Target, the HicA toxin of a toxin-antitoxin system from Bacillales: MSDYQQYLNERDKLDFLVQKGYRINAVHEHLDGASVEFFHPSSKKRETLQIGTANARKYFSSLLIKQNLGIK

Starting design, a 93-residue minibinder: NEEKEKLLFQGMSIFAKVMIKDLAEKKKLSKKTIRKLAKRYKKILRTFAKYEGKGKEYKEVMKEIVELEKFLAELNDDDDDKEIVKLLKKVLQ

The site centers on a helical stretch of the target from A54 to L69, flanked by strand residues between I24 and E29. The binder's helix 1 lies across both parts, while its helix 4 meets the target's K58, S62, I65, K66 and L69. All structures and binding effects described here are computed, and none has been measured.

## Trial 1: V18A

V18A in binder helix 1 lowers predicted affinity. Valine touches the target's A54 and K58, whereas alanine meets R57 and K58. The smaller side chain probably covers less of this surface, and a new salt bridge from binder D22 to target K58 does not make up the difference.

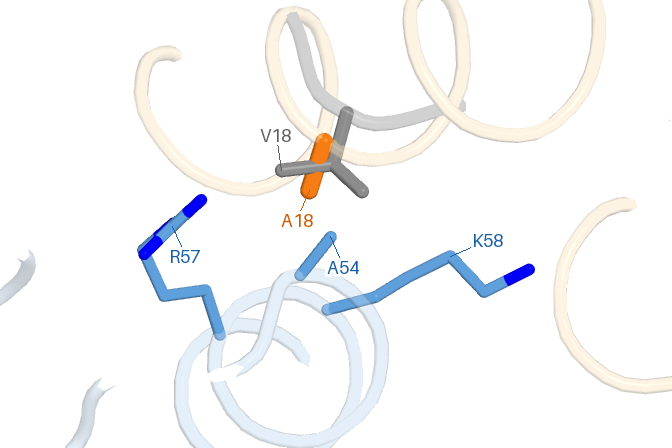
V18A beside target A54, R57 and K58, with the old side chain gray, the new one orange and target residues blue. Here and below, any dashes link polar atoms that lie close in one sampled model; the discussion ignores those that don't recur across predictions.

## Trial 2: F15M

Predicted affinity is much lower with F15M, also in helix 1. Phenylalanine lies against the target's K58, S62 and I65, with a backbone hydrogen bond to S61. Methionine touches S61, S62 and I65 but loses K58 and the hydrogen bond. A flexible chain may be a poor substitute for a broad, rigid ring here.

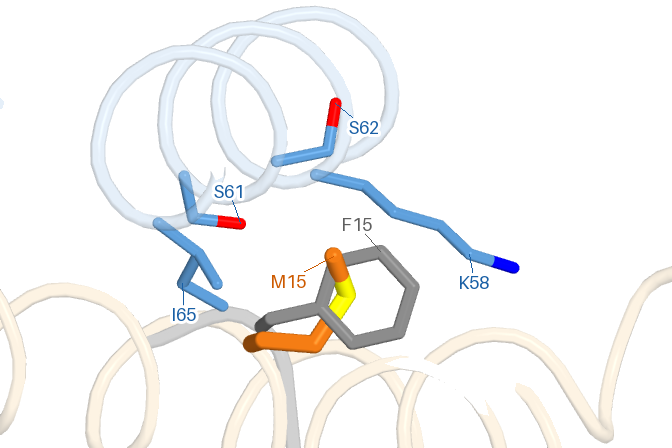
F15M with target K58, S61, S62 and I65.

## Trial 3: D80E

D80E in helix 4 gives higher predicted affinity and joins the working design. Aspartate has no steady contact with the target, while glutamate rests against the target's S62 and hydrogen bonds to it. The extra methylene plausibly brings the carboxylate within reach.

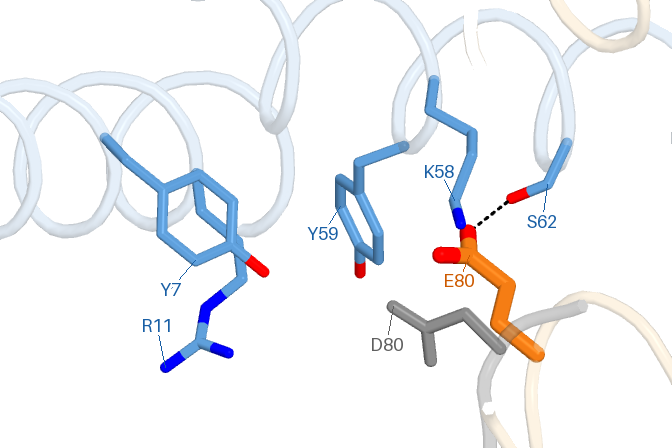
D80E with target residues including K58, Y59 and S62.

## Trial 4: F15M

With E80 in place, F15M makes predicted affinity much lower. Methionine contacts only the target's S61 and S62, giving up K58, I65 and the backbone hydrogen bond. Binder E80 also trades its hydrogen bond to target S62 for a salt bridge with K58, so the disturbance appears to reach helix 4.

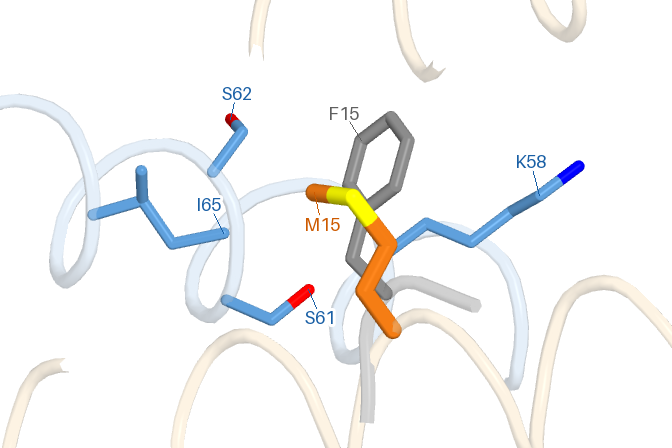
F15M in the E80 design, with target K58, S61, S62 and I65.

## Trial 5: Q93N

Q93N, at the binder's C-terminus, raises predicted affinity and is carried forward alongside D80E. Neither amide makes steady contact with the target. Elsewhere, binder K4 reaches target N68 and binder D22 pairs with target K58, but binder K21 nears the like-charged target R57, and binder F15 loses its S62 contact and S61 hydrogen bond. These distant, mixed shifts offer no clear explanation.

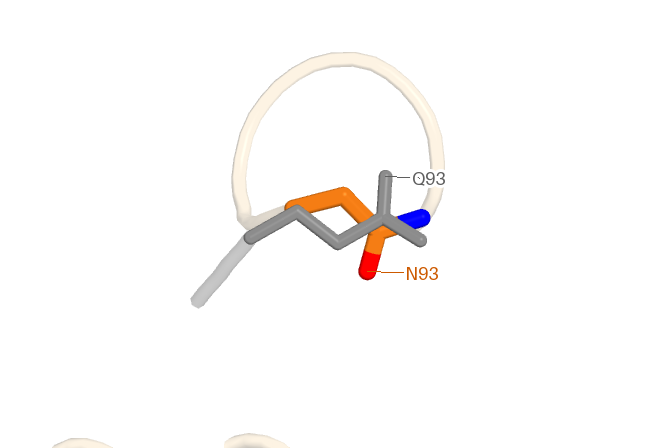
Q93N, with the old binder laid onto the new pose and no target residue close enough to draw.

## Trial 6: F15M

In the working design carrying E80 and N93, F15M leads to much lower predicted affinity. Here methionine keeps phenylalanine's contacts with target K58 and I65 and adds S62, so no single lost partner accounts for all the F15M results. The ring's shape and bulk are the likelier common factor.

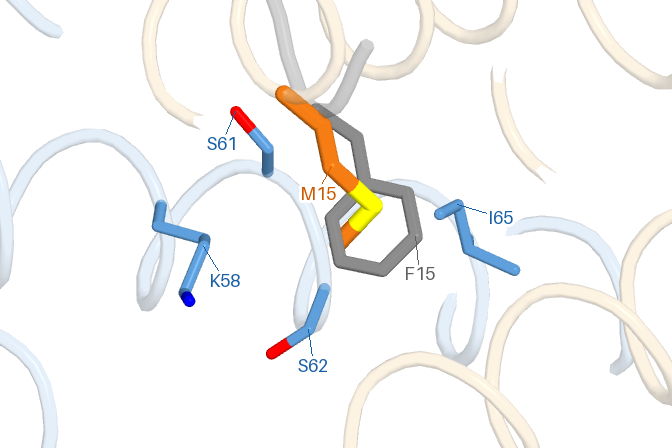
F15M in the E80 and N93 design, with target K58, S61, S62 and I65.

## Trial 7: D81E

Predicted affinity falls sharply with D81E in helix 4. Both acids touch the target's K58 and form a salt bridge with it, although binder D22 loses its own bridge to that lysine. The direct contacts do not explain the size of the drop; the longer side chain may alter how the binder sits around K58.

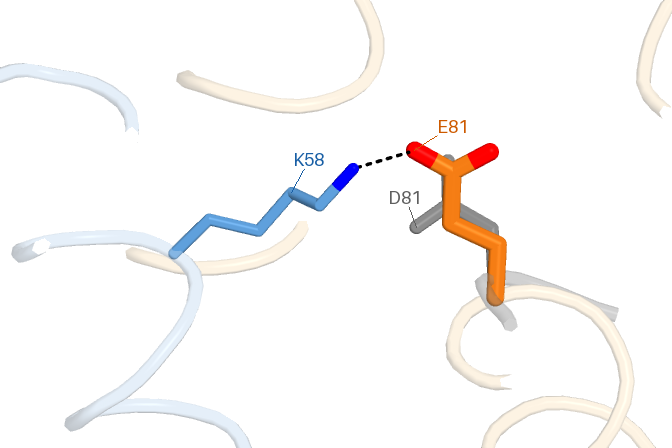
D81E beside target K58.

## Trial 8: L87E

L87E in helix 4 leaves predicted affinity far lower. Leucine nestles against the target's L69 and I71, and glutamate retains only I71. A carboxylate is probably ill suited to this nonpolar patch, since it must shed water without gaining a polar partner.

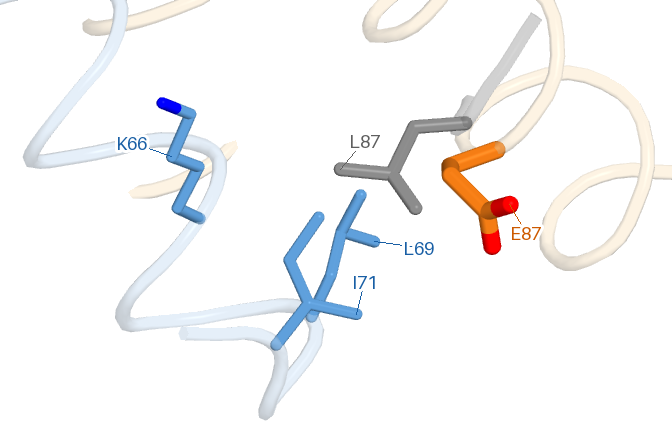
L87E with target K66, L69 and I71.

## Trial 9: S13K

The helix 1 replacement S13K results in much lower predicted affinity. Neither serine nor lysine has a steady target contact. Binder L8 leaves target N68, binder L88 leaves target I65, and other contacts form, suggesting an indirect effect whose cause is unclear.

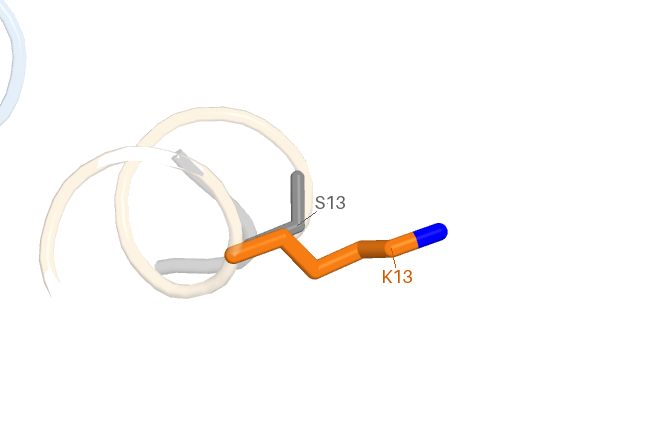
S13K, with no target residue close enough to draw.

## Trial 10: E60K

Predicted affinity is about the same with E60K in binder helix 3, and the working design keeps glutamate. Neither side chain engages the target, which probably explains why reversing the charge matters so little.

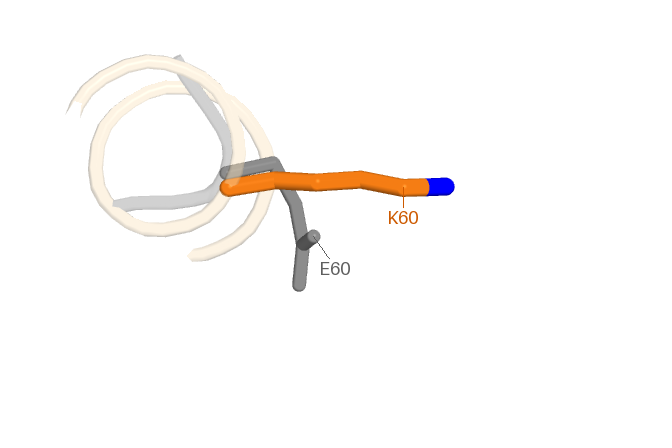
E60K, with no target residue near enough to be shown.

## Trial 11: I14M

I14M in helix 1 brings a large drop in predicted affinity. Isoleucine spans the target's strand residue E29 and helix residues F60 and S61. Methionine keeps E29 and F60 but exchanges S61 for V27 on the strand. A compact, branched side chain seems to fit this junction better than a long, flexible one.

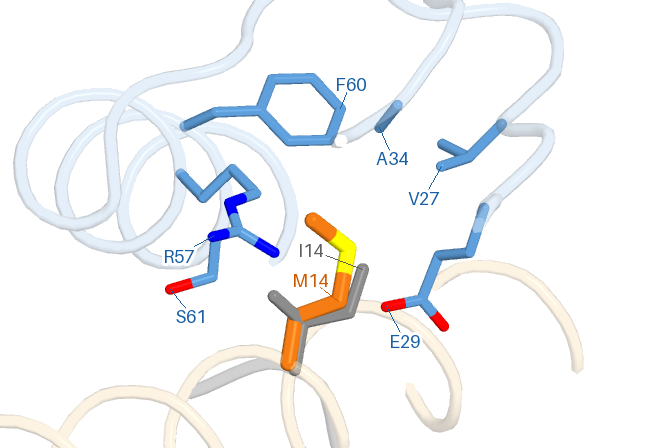
I14M among target residues including V27, E29, F60 and S61.

## Trial 12: V91L

With V91L in helix 4, predicted affinity is lower. Both side chains touch the target's L69, but binder L87 loses its contact with that residue. The larger leucine may crowd out its neighbor one helical turn away.

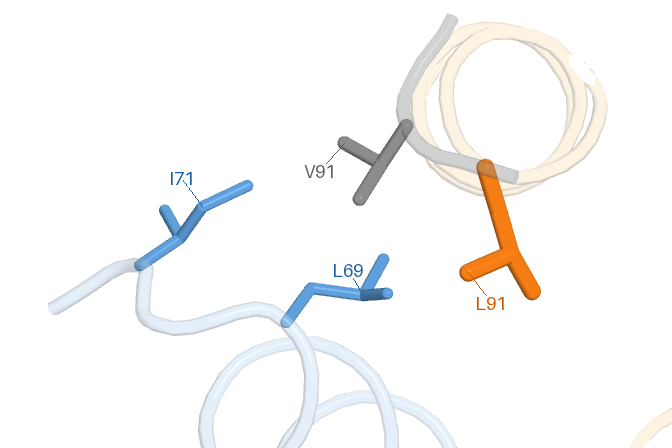
V91L with target L69 and I71.

## Trial 13: M12R

M12R in helix 1 sends predicted affinity much lower. Methionine sits against the target's I65, which arginine only grazes. The likely cost is weaker nonpolar contact, with a charged group placed near a side chain that cannot pair with it.

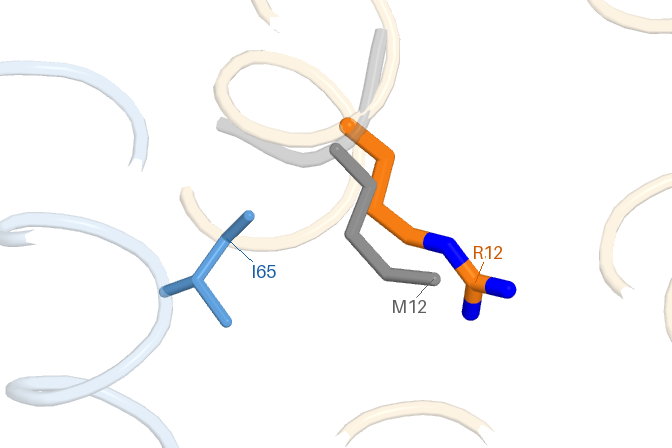
M12R beside target I65.

## Trial 14: L87R

Predicted affinity is lower for L87R. Leucine's close fit with target L69 and I71 gives way to glancing contact with K66 and L69. As with glutamate, a charged side chain appears to cover this hydrophobic patch poorly.

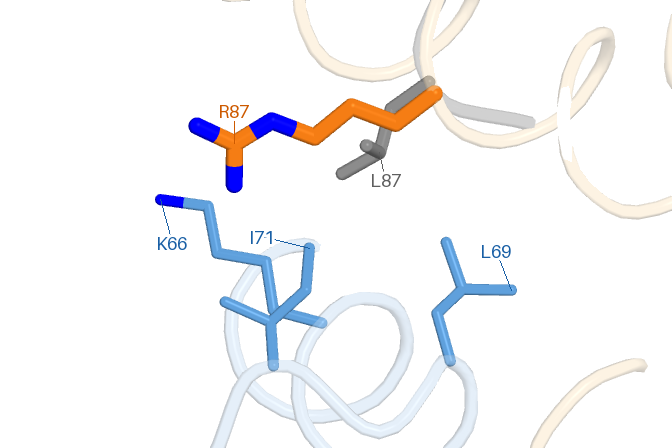
L87R with target K66, L69 and I71.

## Trial 15: G11S

G11S in helix 1 lowers predicted affinity by a wide margin. Glycine lightly brushes the target's S61, L64 and I65, while serine presses against L64 alone. The two helices probably approach so closely here that even a small side chain is hard to accommodate.

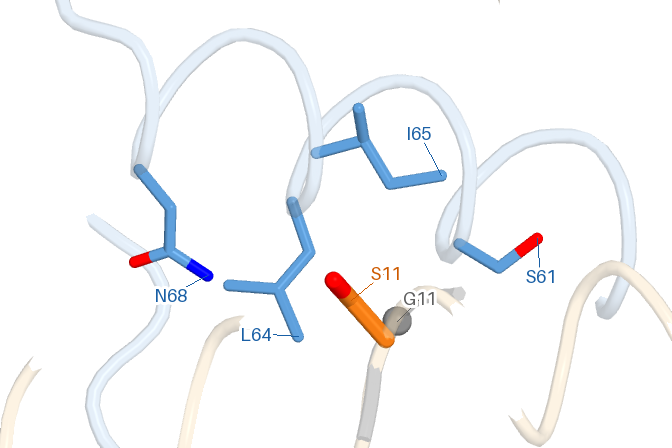
G11S with target S61, L64, I65 and N68.

## Trial 16: L87G

L87G yields lower predicted affinity. Glycine makes only faint contact with target L69 and I71, where leucine sits firmly. Because this replacement adds no charge, lost nonpolar contact is the simplest explanation shared by all the position 87 variants.

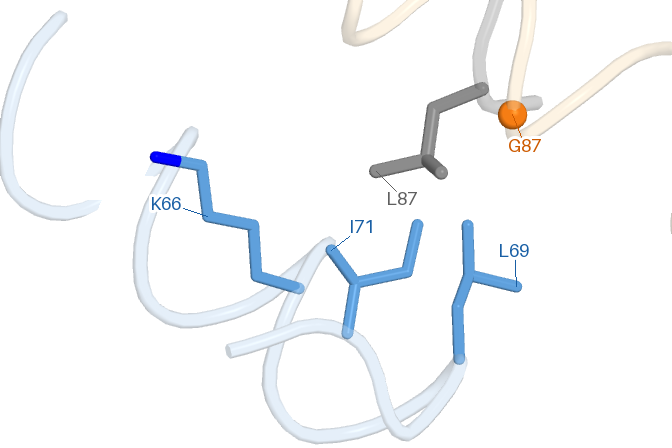
L87G with target K66, L69 and I71.

## Trial 17: K4I

K4I, near the start of helix 1, leaves predicted affinity essentially unchanged and is not kept. Both residues touch the target's N68, and isoleucine adds a backbone hydrogen bond to it. This edge of the interface seems tolerant of quite different side chains.

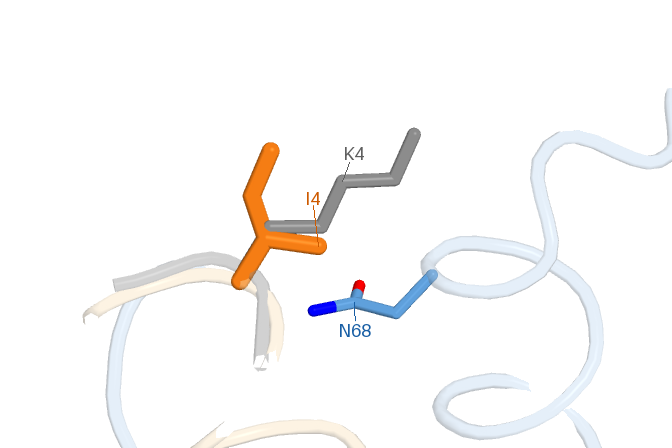
K4I beside target N68.

## Trial 18: D81F

Predicted affinity is far lower with D81F. Aspartate's contact and salt bridge with target K58 disappear, and phenylalanine finds no steady partner. Binder L87 also loses target L69. Since glutamate keeps the bridge and still fares poorly, the position seems to need aspartate's short length along with its charge.

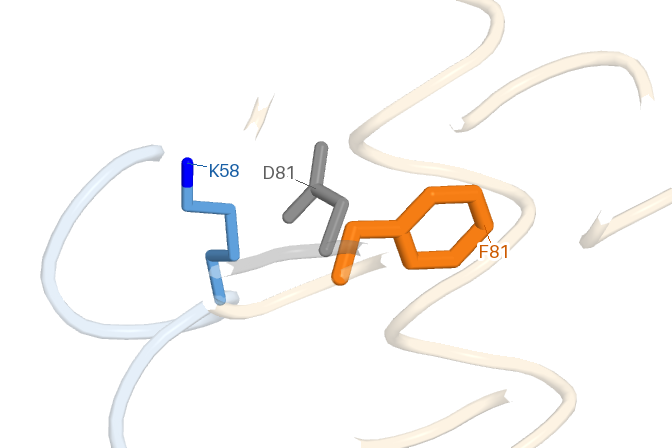
D81F beside target K58.

## Trial 19: L88F

L88F in helix 4 makes predicted affinity lower. Like leucine, phenylalanine touches the target's I65, but binder F15 loses I65 and binder L8 loses target L69. The bulkier ring may displace helix 1, whose new contacts with target A26 and S61 do not compensate.

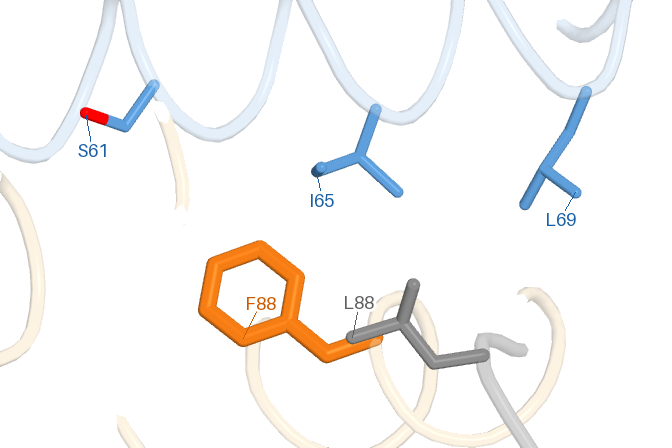
L88F with target S61, I65 and L69.

## The final design

The best design carries D80E and Q93N, with higher predicted affinity than the start and a confidently modelled interface.

Final sequence: NEEKEKLLFQGMSIFAKVMIKDLAEKKKLSKKTIRKLAKRYKKILRTFAKYEGKGKEYKEVMKEIVELEKFLAELNDDDEDKEIVKLLKKVLN

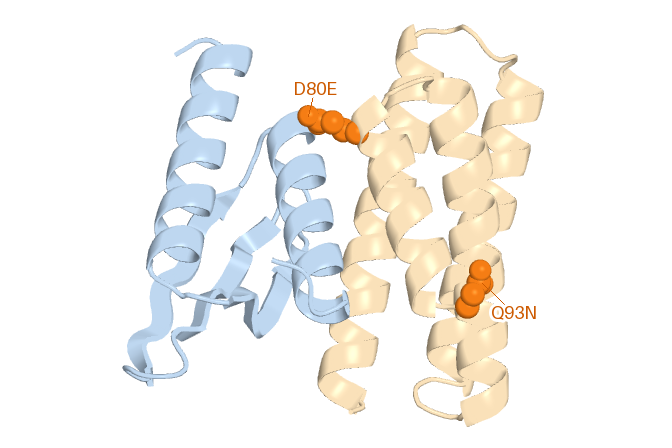
The final complex, with the target pale blue, the binder pale orange and the side chains that differ from the start as orange spheres.

## What the target wants

The predictions favor closely fitted nonpolar side chains along the target helix. In binder helix 1, that means branched I14 between target E29, F60 and S61, aromatic F15 across target K58 and I65, M12 against target I65, and valine over alanine at 18. Glycine at 11 appears to leave needed room. In helix 4, L87 and V91 cover the target's L69, with L87 also reaching I71, while L88 meets I65. Binder L7, L8, Q10 and I84 contact the target too, but are untested.

Among polar contacts, the predictions favor aspartate at binder position 81, paired with target K58. Glutamate is preferred to aspartate at 80, although its hydrogen bond to target S62 is not a steady feature of the final model. The preference for asparagine at 93 remains unexplained.

The replacements to avoid, by these predictions, are charged residues at binder positions 12 and 87, glycine at 87, methionine at 14 or 15, and added bulk at 11, 81, 88 or 91. Positions 4 and 60 tolerate the replacements tried, but lysine at 13 is strongly disfavored despite having no steady contact with the target.